Biochemist: The target is a bacterial OB-fold domain-containing protein from Bacteroidota.

Target sequence: MKTTLKKVSLIILFSTSVAAFAQYTGPNSTNKTLTVLEVKKNAAQLDKSDTNVKLSGYVIEKINKDTYWFQDATGKVLIEIESKYLPTINFDEKTKINIIAEVDYDELEEVELEVEHLEIAL

Starting minibinder sequence: SVKNDIVTIIEQIIQVARKIDIPIFANIIQYLSQVAQAIRNGEDIDWEETAETLSAIIENIQDLLRERPYKDADNIRQVIELLKQALSKVKQLA

This is the structural model for those sequences.
Amino acid sequence: MKTTLKKVSLIILFSTSVAAFAQYTGPNSTNKTLTVLEVKKNAAQLDKSDTNVKLSGYVIEKINKDTYWFQDATGKVLIEIESKYLPTINFDEKTKINIIAEVDYDELEEVELEVEHLEIAL
Amino acid sequence: SVKNDIVTIIEQIIQVARKIDIPIFANIIQYLSQVAQAIRNGEDIDWEETAETLSAIIENIQDLLRERPYKDADNIRQVIELLKQALSKVKQLA
């Protein structure tokens, strides 16, 4: 004879204590996260239109004072992070981050992203 | 159907990829989950763009294996093989 204890579904509400700021979400907002592949494919247009891009991934290697490799599932891209934009806490190559950046396109060189905002993703 | 095959392969990839202790595999799992969900929802998918993305993921992972040895190397190679199977199916729809 089996006694089956019916488990009540526990809905775990993760209250992330994120300070919510109202943001414009209408046309031309930077709501969509792009992949490295998508940014590279559209780099000339993104640079020409001065459109900021949002990406999610990992800073996998520091190249020099301000330049790093950023990687997501689709590839890696050079990013520039001036020290004033670095977060106040340490992070490493295993820390998932979100960046907002300007695209710097030169058809003869690698695409580079100039990071203007960086936050640790949860 | 070809779409159902893609979903099945994606589910297999996710099972293997969860064993891999390398951060970008979280992004890979997230992307593949979105593709599978879009198929289940009957969404209009850009199959050529999906094929390009899968190809980029495969190349990115192959570069990982070339750069250094990993304890997860067998699992990574299995993910590559399953991704190639999914890509083959996606190309039939492109």

Structural biologist: All structures and outcomes here are computed predictions, not measurements.

Biochemist: Consider I24L/A56L in the binder. Does it raise, lower, or preserve predicted binding?

Structural biologist: It lowers it sharply. In the parent sequence, binder Ile24 rests against target Tyr58, Gln71 and Asp72, while binder Ala56 meets target Leu37 and Thr74. The candidate has no reliable pose. Either leucine might fit poorly, but this pair cannot separate their effects.

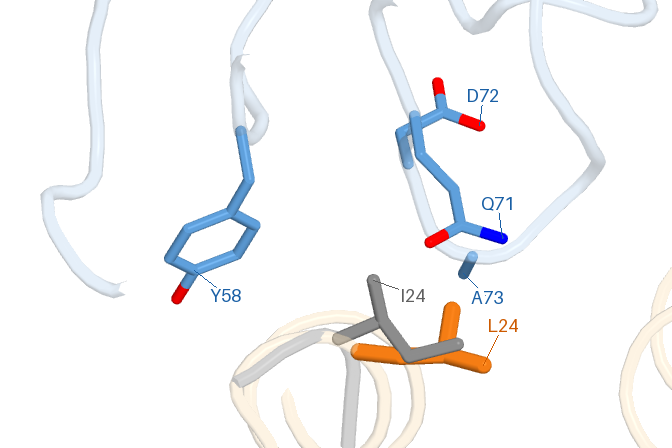
I24L overlaid on the parent pose near target Tyr58, Gln71, Asp72 and Ala73, with the old side chain gray, the new one orange and target residues blue. Here and below, any dashes link polar atoms that lie close in one sampled model; only those that persist from model to model count as bonds in the text.

Biochemist: Is I28Y likely to be harmful to binding?

Structural biologist: Yes, it is predicted to be very harmful. Ile28, on binder helix 2, lies against target Ala73, and with tyrosine there the binder cannot be placed with confidence. The ring is probably too bulky for that space.

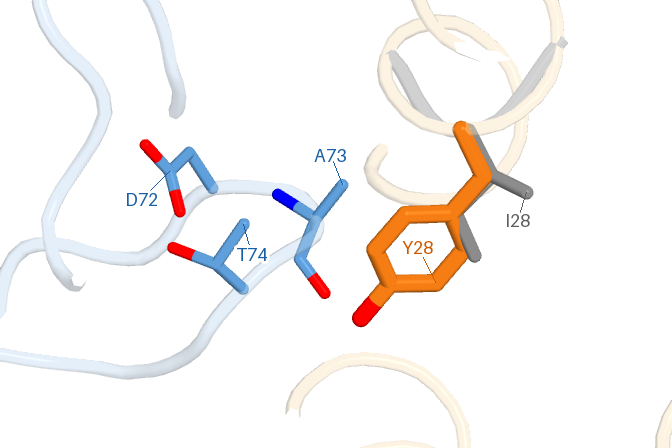
I28Y overlaid on the parent pose, beside target Asp72, Ala73 and Thr74.

Biochemist: Explain whether P23L gains or loses affinity compared with the parent sequence.

Structural biologist: It loses much of its predicted affinity. Binder Pro23, on helix 2, nestles against target Tyr58 and Lys94, and its backbone hydrogen-bonds to Tyr58. Leucine yields no dependable complex, perhaps because it cannot reproduce the close fit of a proline ring against an aromatic side chain.

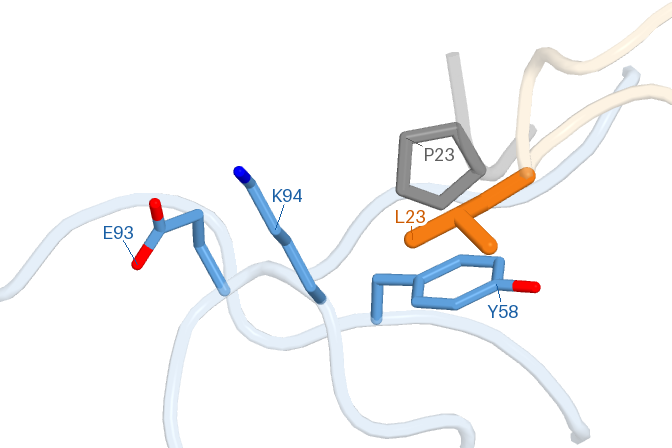
P23L beside target Tyr58, Glu93 and Lys94.

Biochemist: Consider P23Y. Does predicted binding rise, fall or hold?

Structural biologist: It falls steeply. Tyrosine could in principle stack with target Tyr58, but no convincing arrangement replaces the proline's contacts with that residue and Lys94. An aromatic ring seems a poor substitute for a compact, rigid one.

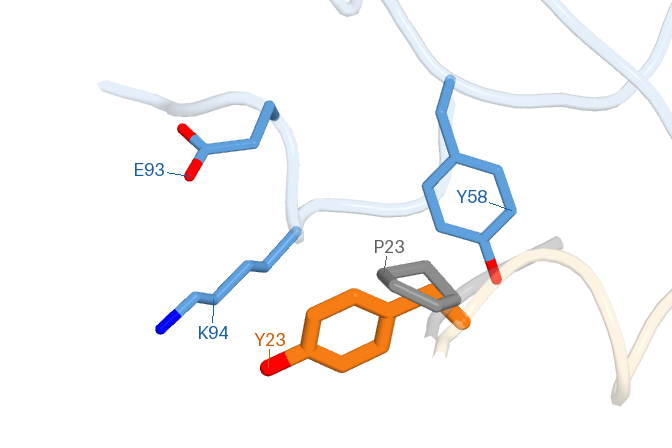
P23Y with target Tyr58, Glu93 and Lys94.

Biochemist: Is P23G/I57A likely to harm binding?

Structural biologist: Yes, severely, according to the prediction. Glycine removes the ring that meets target Tyr58, and alanine shortens Ile57 on binder helix 3, which touches target Ala73. No trustworthy pose remains. Lost packing and a looser backbone are plausible causes, though neither mutation is isolated.

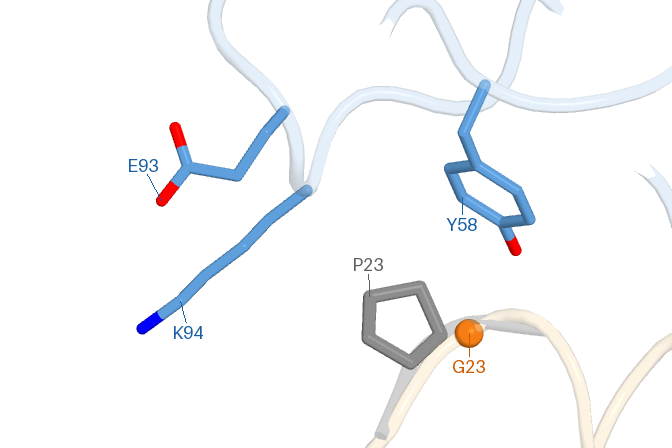
P23G overlaid on the parent pose, near target Tyr58, Glu93 and Lys94.

Biochemist: Does E52Y gain or lose affinity relative to the parent sequence?

Structural biologist: It loses predicted affinity. Glu52, on binder helix 3, forms a salt bridge with target Lys41, whereas the candidate's placement is uncertain. The stiff, neutral ring may give up that attraction without fitting well enough to compensate.

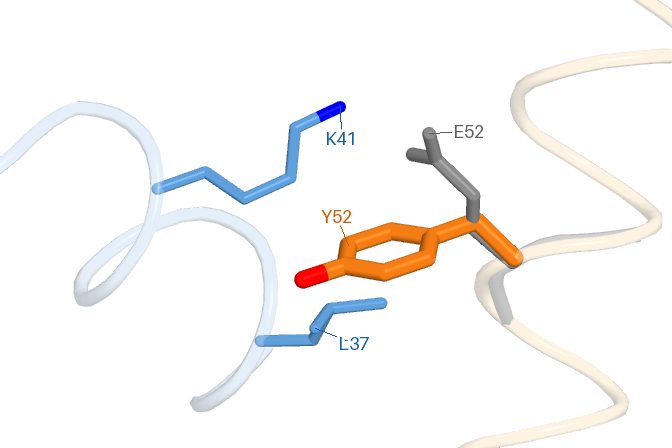
E52Y overlaid on the parent pose, near target Leu37 and Lys41.

Biochemist: Consider P23Y/I57L. What happens to predicted binding?

Structural biologist: It drops greatly. The parent's contacts, binder Pro23 with target Tyr58 and Lys94 and binder Ile57 with target Ala73, give way to an unresolved interface. P23Y is very damaging alone, so this says little about I57L, except that it offers no rescue.

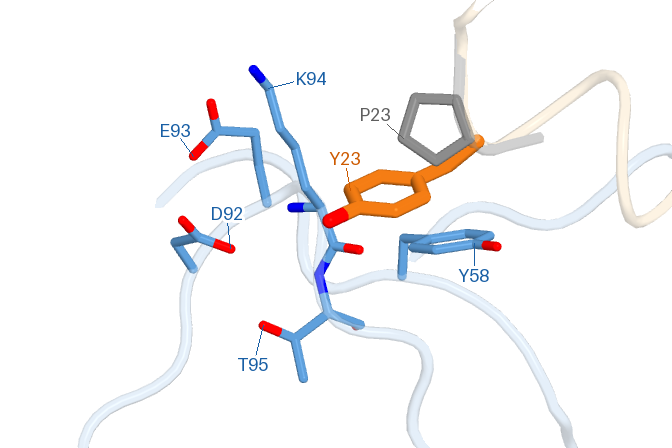
P23Y overlaid on the parent pose, among target Tyr58, Asp92, Glu93, Lys94 and Thr95.

Biochemist: Is I24L on its own likely to be harmful?

Structural biologist: Yes, weaker binding is predicted. Leucine keeps the contacts with target Gln71 and Asp72 but loses Tyr58. Elsewhere, binder Asn27 hydrogen-bonds to target Lys96, binder Gln34 bonds to the backbone of target Leu13, and binder Ile45 meets target Leu10, without making up the loss. Isoleucine's branching apparently suits this spot. The drop is smaller than with I24L/A56L, suggesting that A56L adds harm there.

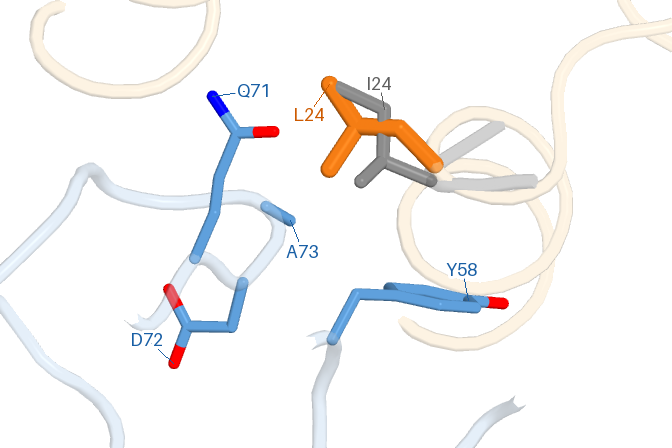
I24L, with the parent binder overlaid on the new pose, near target Tyr58, Gln71, Asp72 and Ala73.

Biochemist: Explain whether A56R gains or loses affinity.

Structural biologist: It suffers a large loss in modelled affinity. The methyl group of binder Ala56 tucks against target Leu37 and Thr74, and arginine leaves no credible bound arrangement. A long side chain probably has too little room, which would also fit the leucine result.

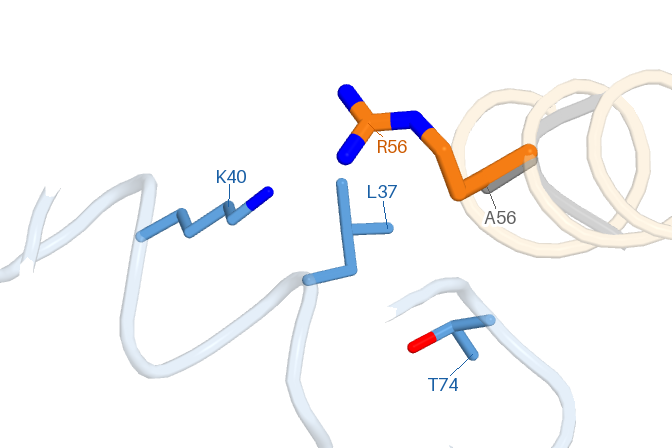
A56R overlaid on the parent pose, near target Leu37, Lys40 and Thr74.

Biochemist: Consider E49V. Does it raise, lower, or preserve predicted binding?

Structural biologist: It lowers it. Glu49, on binder helix 3, sits near target Glu38, and valine replaces that like-charge pairing with packing. However, the binder shifts. Its Ile24 and Asn27 pick up target Ala73 and Asp72, respectively, and its Gln30 hydrogen-bonds to target Ser56. Meanwhile its Ile28 leaves target Ala73, its Ala56 leaves target Leu37, and its Asn60 loses a hydrogen bond to target Gln71. The rearrangement seems to cost more than any relief from repulsion.

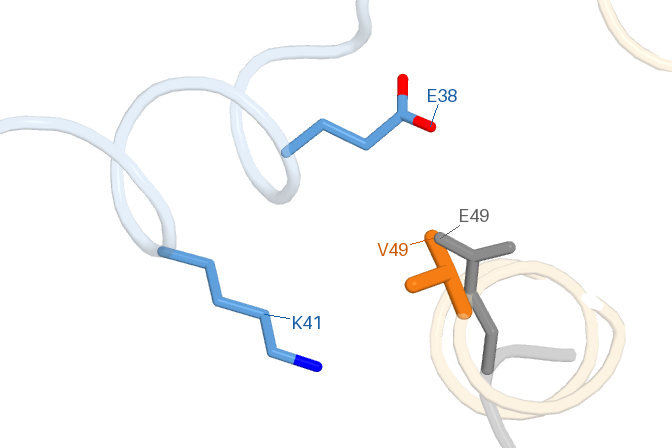
E49V beside target Glu38 and Lys41.

Biochemist: Is I28E/E67D likely to hurt binding?

Structural biologist: Yes, the predicted harm is large. In the parent, binder Ile28 covers target Ala73 and binder Glu67 forms a salt bridge with target Lys76. The candidate has no settled pose. Glutamate may bury a charge at a nonpolar contact, and the shorter aspartate may miss the lysine, but their shares are unknown.

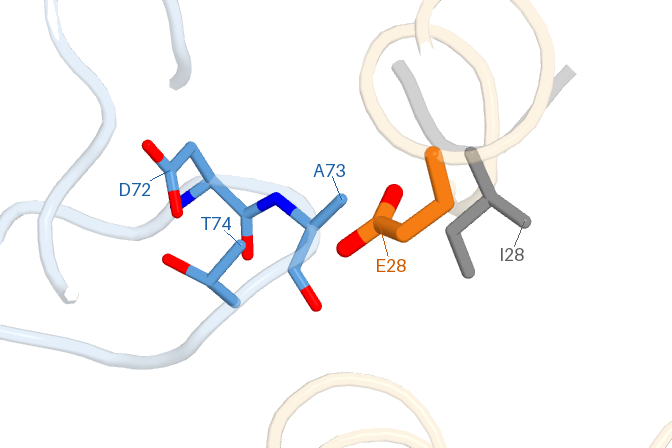
I28E overlaid on the parent pose, beside target Asp72, Ala73 and Thr74.

Biochemist: Does P23R gain or lose affinity against the parent sequence?

Structural biologist: It loses heavily in the prediction, with no clear pose replacing the proline's fit against target Tyr58 and Lys94. Repulsion from that lysine could contribute, but uncharged leucine and tyrosine also fare badly, so the likelier common cause is losing proline's shape and backbone constraint.

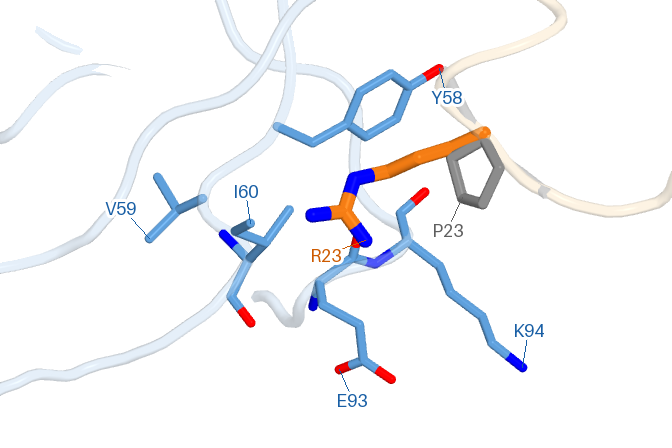
P23R overlaid on the parent pose, among target Tyr58, Val59, Ile60, Glu93 and Lys94.

Biochemist: Consider L64M. Is predicted binding raised, lowered or preserved?

Structural biologist: It is raised, and L64M joins the parent sequence. Leu64, on binder helix 3, makes no consistent target contact, while methionine just grazes target Gln71. Its longer, flexible chain may settle more easily there, although so faint a contact is only a partial explanation.

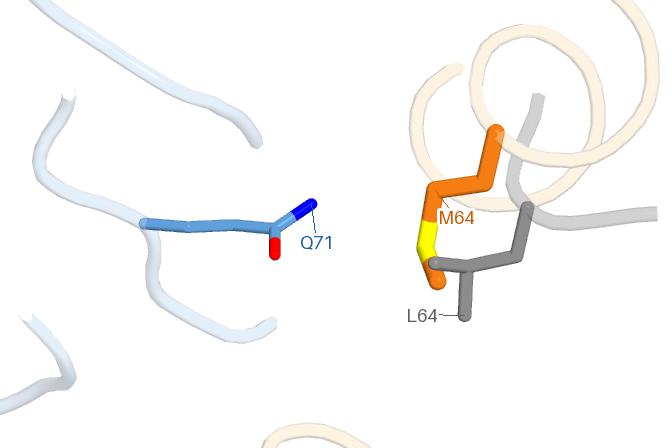
L64M beside target Gln71.

Biochemist: Is S55G/I76M likely to be harmful to binding?

Structural biologist: No, it is predicted to be beneficial, and both mutations are carried forward with L64M. Neither position 55 on binder helix 3 nor position 76 on helix 4 engages the target consistently, before or after. The contacts do not explain the gain, and neither mutation can be credited alone.

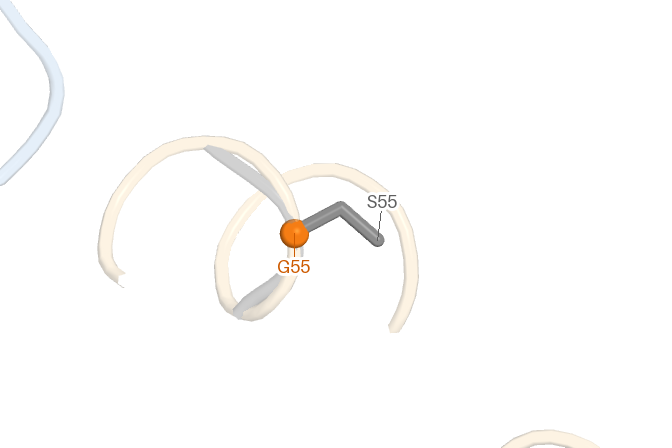
S55G, with no target residue near enough to be drawn.

Biochemist: Explain whether E49D/E52M gains or loses affinity compared with this parent sequence.

Structural biologist: Neither; predicted affinity is about the same, so the parent sequence stays. Binder Asp49 still places a negative charge near target Glu38, and binder Met52 trades the salt bridge for packing against target Lys41. Flexible methionine may lie along the lysine in a way tyrosine cannot, though the two mutations could also offset each other.

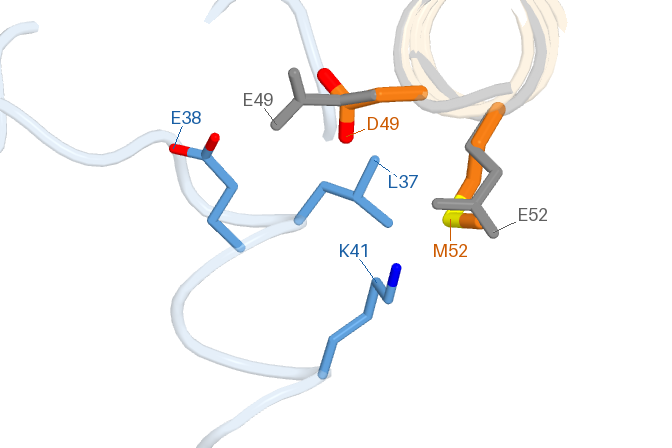
E49D/E52M with target Leu37, Glu38 and Lys41.

Biochemist: Consider N27D. Does it raise, lower, or preserve predicted binding?

Structural biologist: It raises it greatly, and the mutation is kept. In the parent, Asn27 on binder helix 2 only brushes target Ser56, Tyr58, Ala73 and Lys96. Aspartate forms a salt bridge with that lysine, and both hydrogen-bonds to and rests against the tyrosine. Adding a negative charge with almost no change in size appears to turn loose contacts into specific ones.

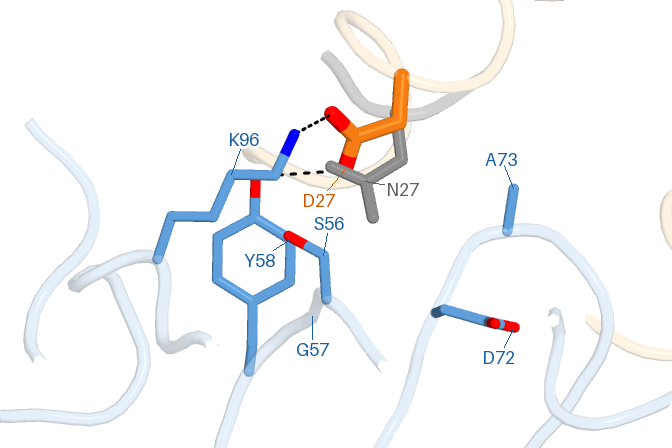
N27D among target Ser56, Gly57, Tyr58, Asp72, Ala73 and Lys96.

Biochemist: Which candidate is best overall?

Structural biologist: The one carrying N27D/S55G/L64M/I76M. It is predicted to bind far better than the start, and its interface is modelled with confidence.

Its sequence: SVKNDIVTIIEQIIQVARKIDIPIFADIIQYLSQVAQAIRNGEDIDWEETAETLGAIIENIQDMLRERPYKDADNMRQVIELLKQALSKVKQLA

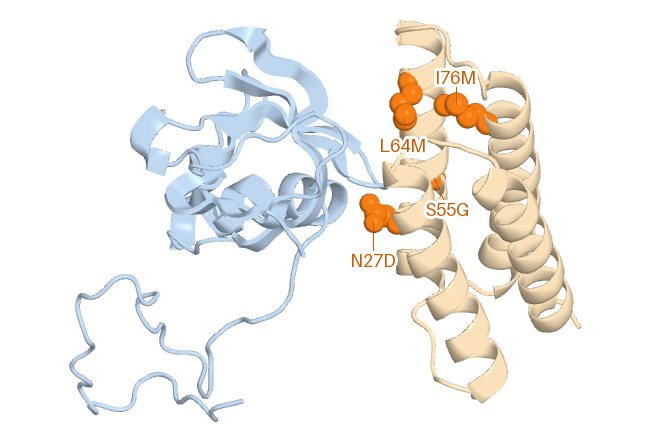
The whole final complex, with the target pale blue, the binder pale orange and the side chains that differ from the start as orange spheres.

Biochemist: What does this target want from a binder?

Structural biologist: The predictions favor close packing from helices 2 and 3, supported by acidic residues facing lysines. On binder helix 2, that means proline at 23 and isoleucine at 24 against target Tyr58, aspartate at 27 pairing with target Lys96, and isoleucine retained at 28.

On helix 3, they favor a small alanine at 56 against target Leu37 and Thr74. Binder Glu52 pairs with target Lys41, although methionine is tolerated alongside E49D. Binder Ile57 meets target Ala73 and binder Glu67 pairs with target Lys76, but neither is varied alone. Binder Asn60, never mutated, hydrogen-bonds to target Gln71 and the backbone of Asp72 and Ala73. Beyond these main contacts, the predictions favor binder Met64 and the S55G/I76M pair, for less clear reasons.

They argue against replacing binder Pro23, changing the branching at 24, crowding 28 or 56, or putting tyrosine at 52. They also caution against assuming that every like-charge pair needs fixing: valine at 49 removes one, yet the modelled binder shifts and binds less well.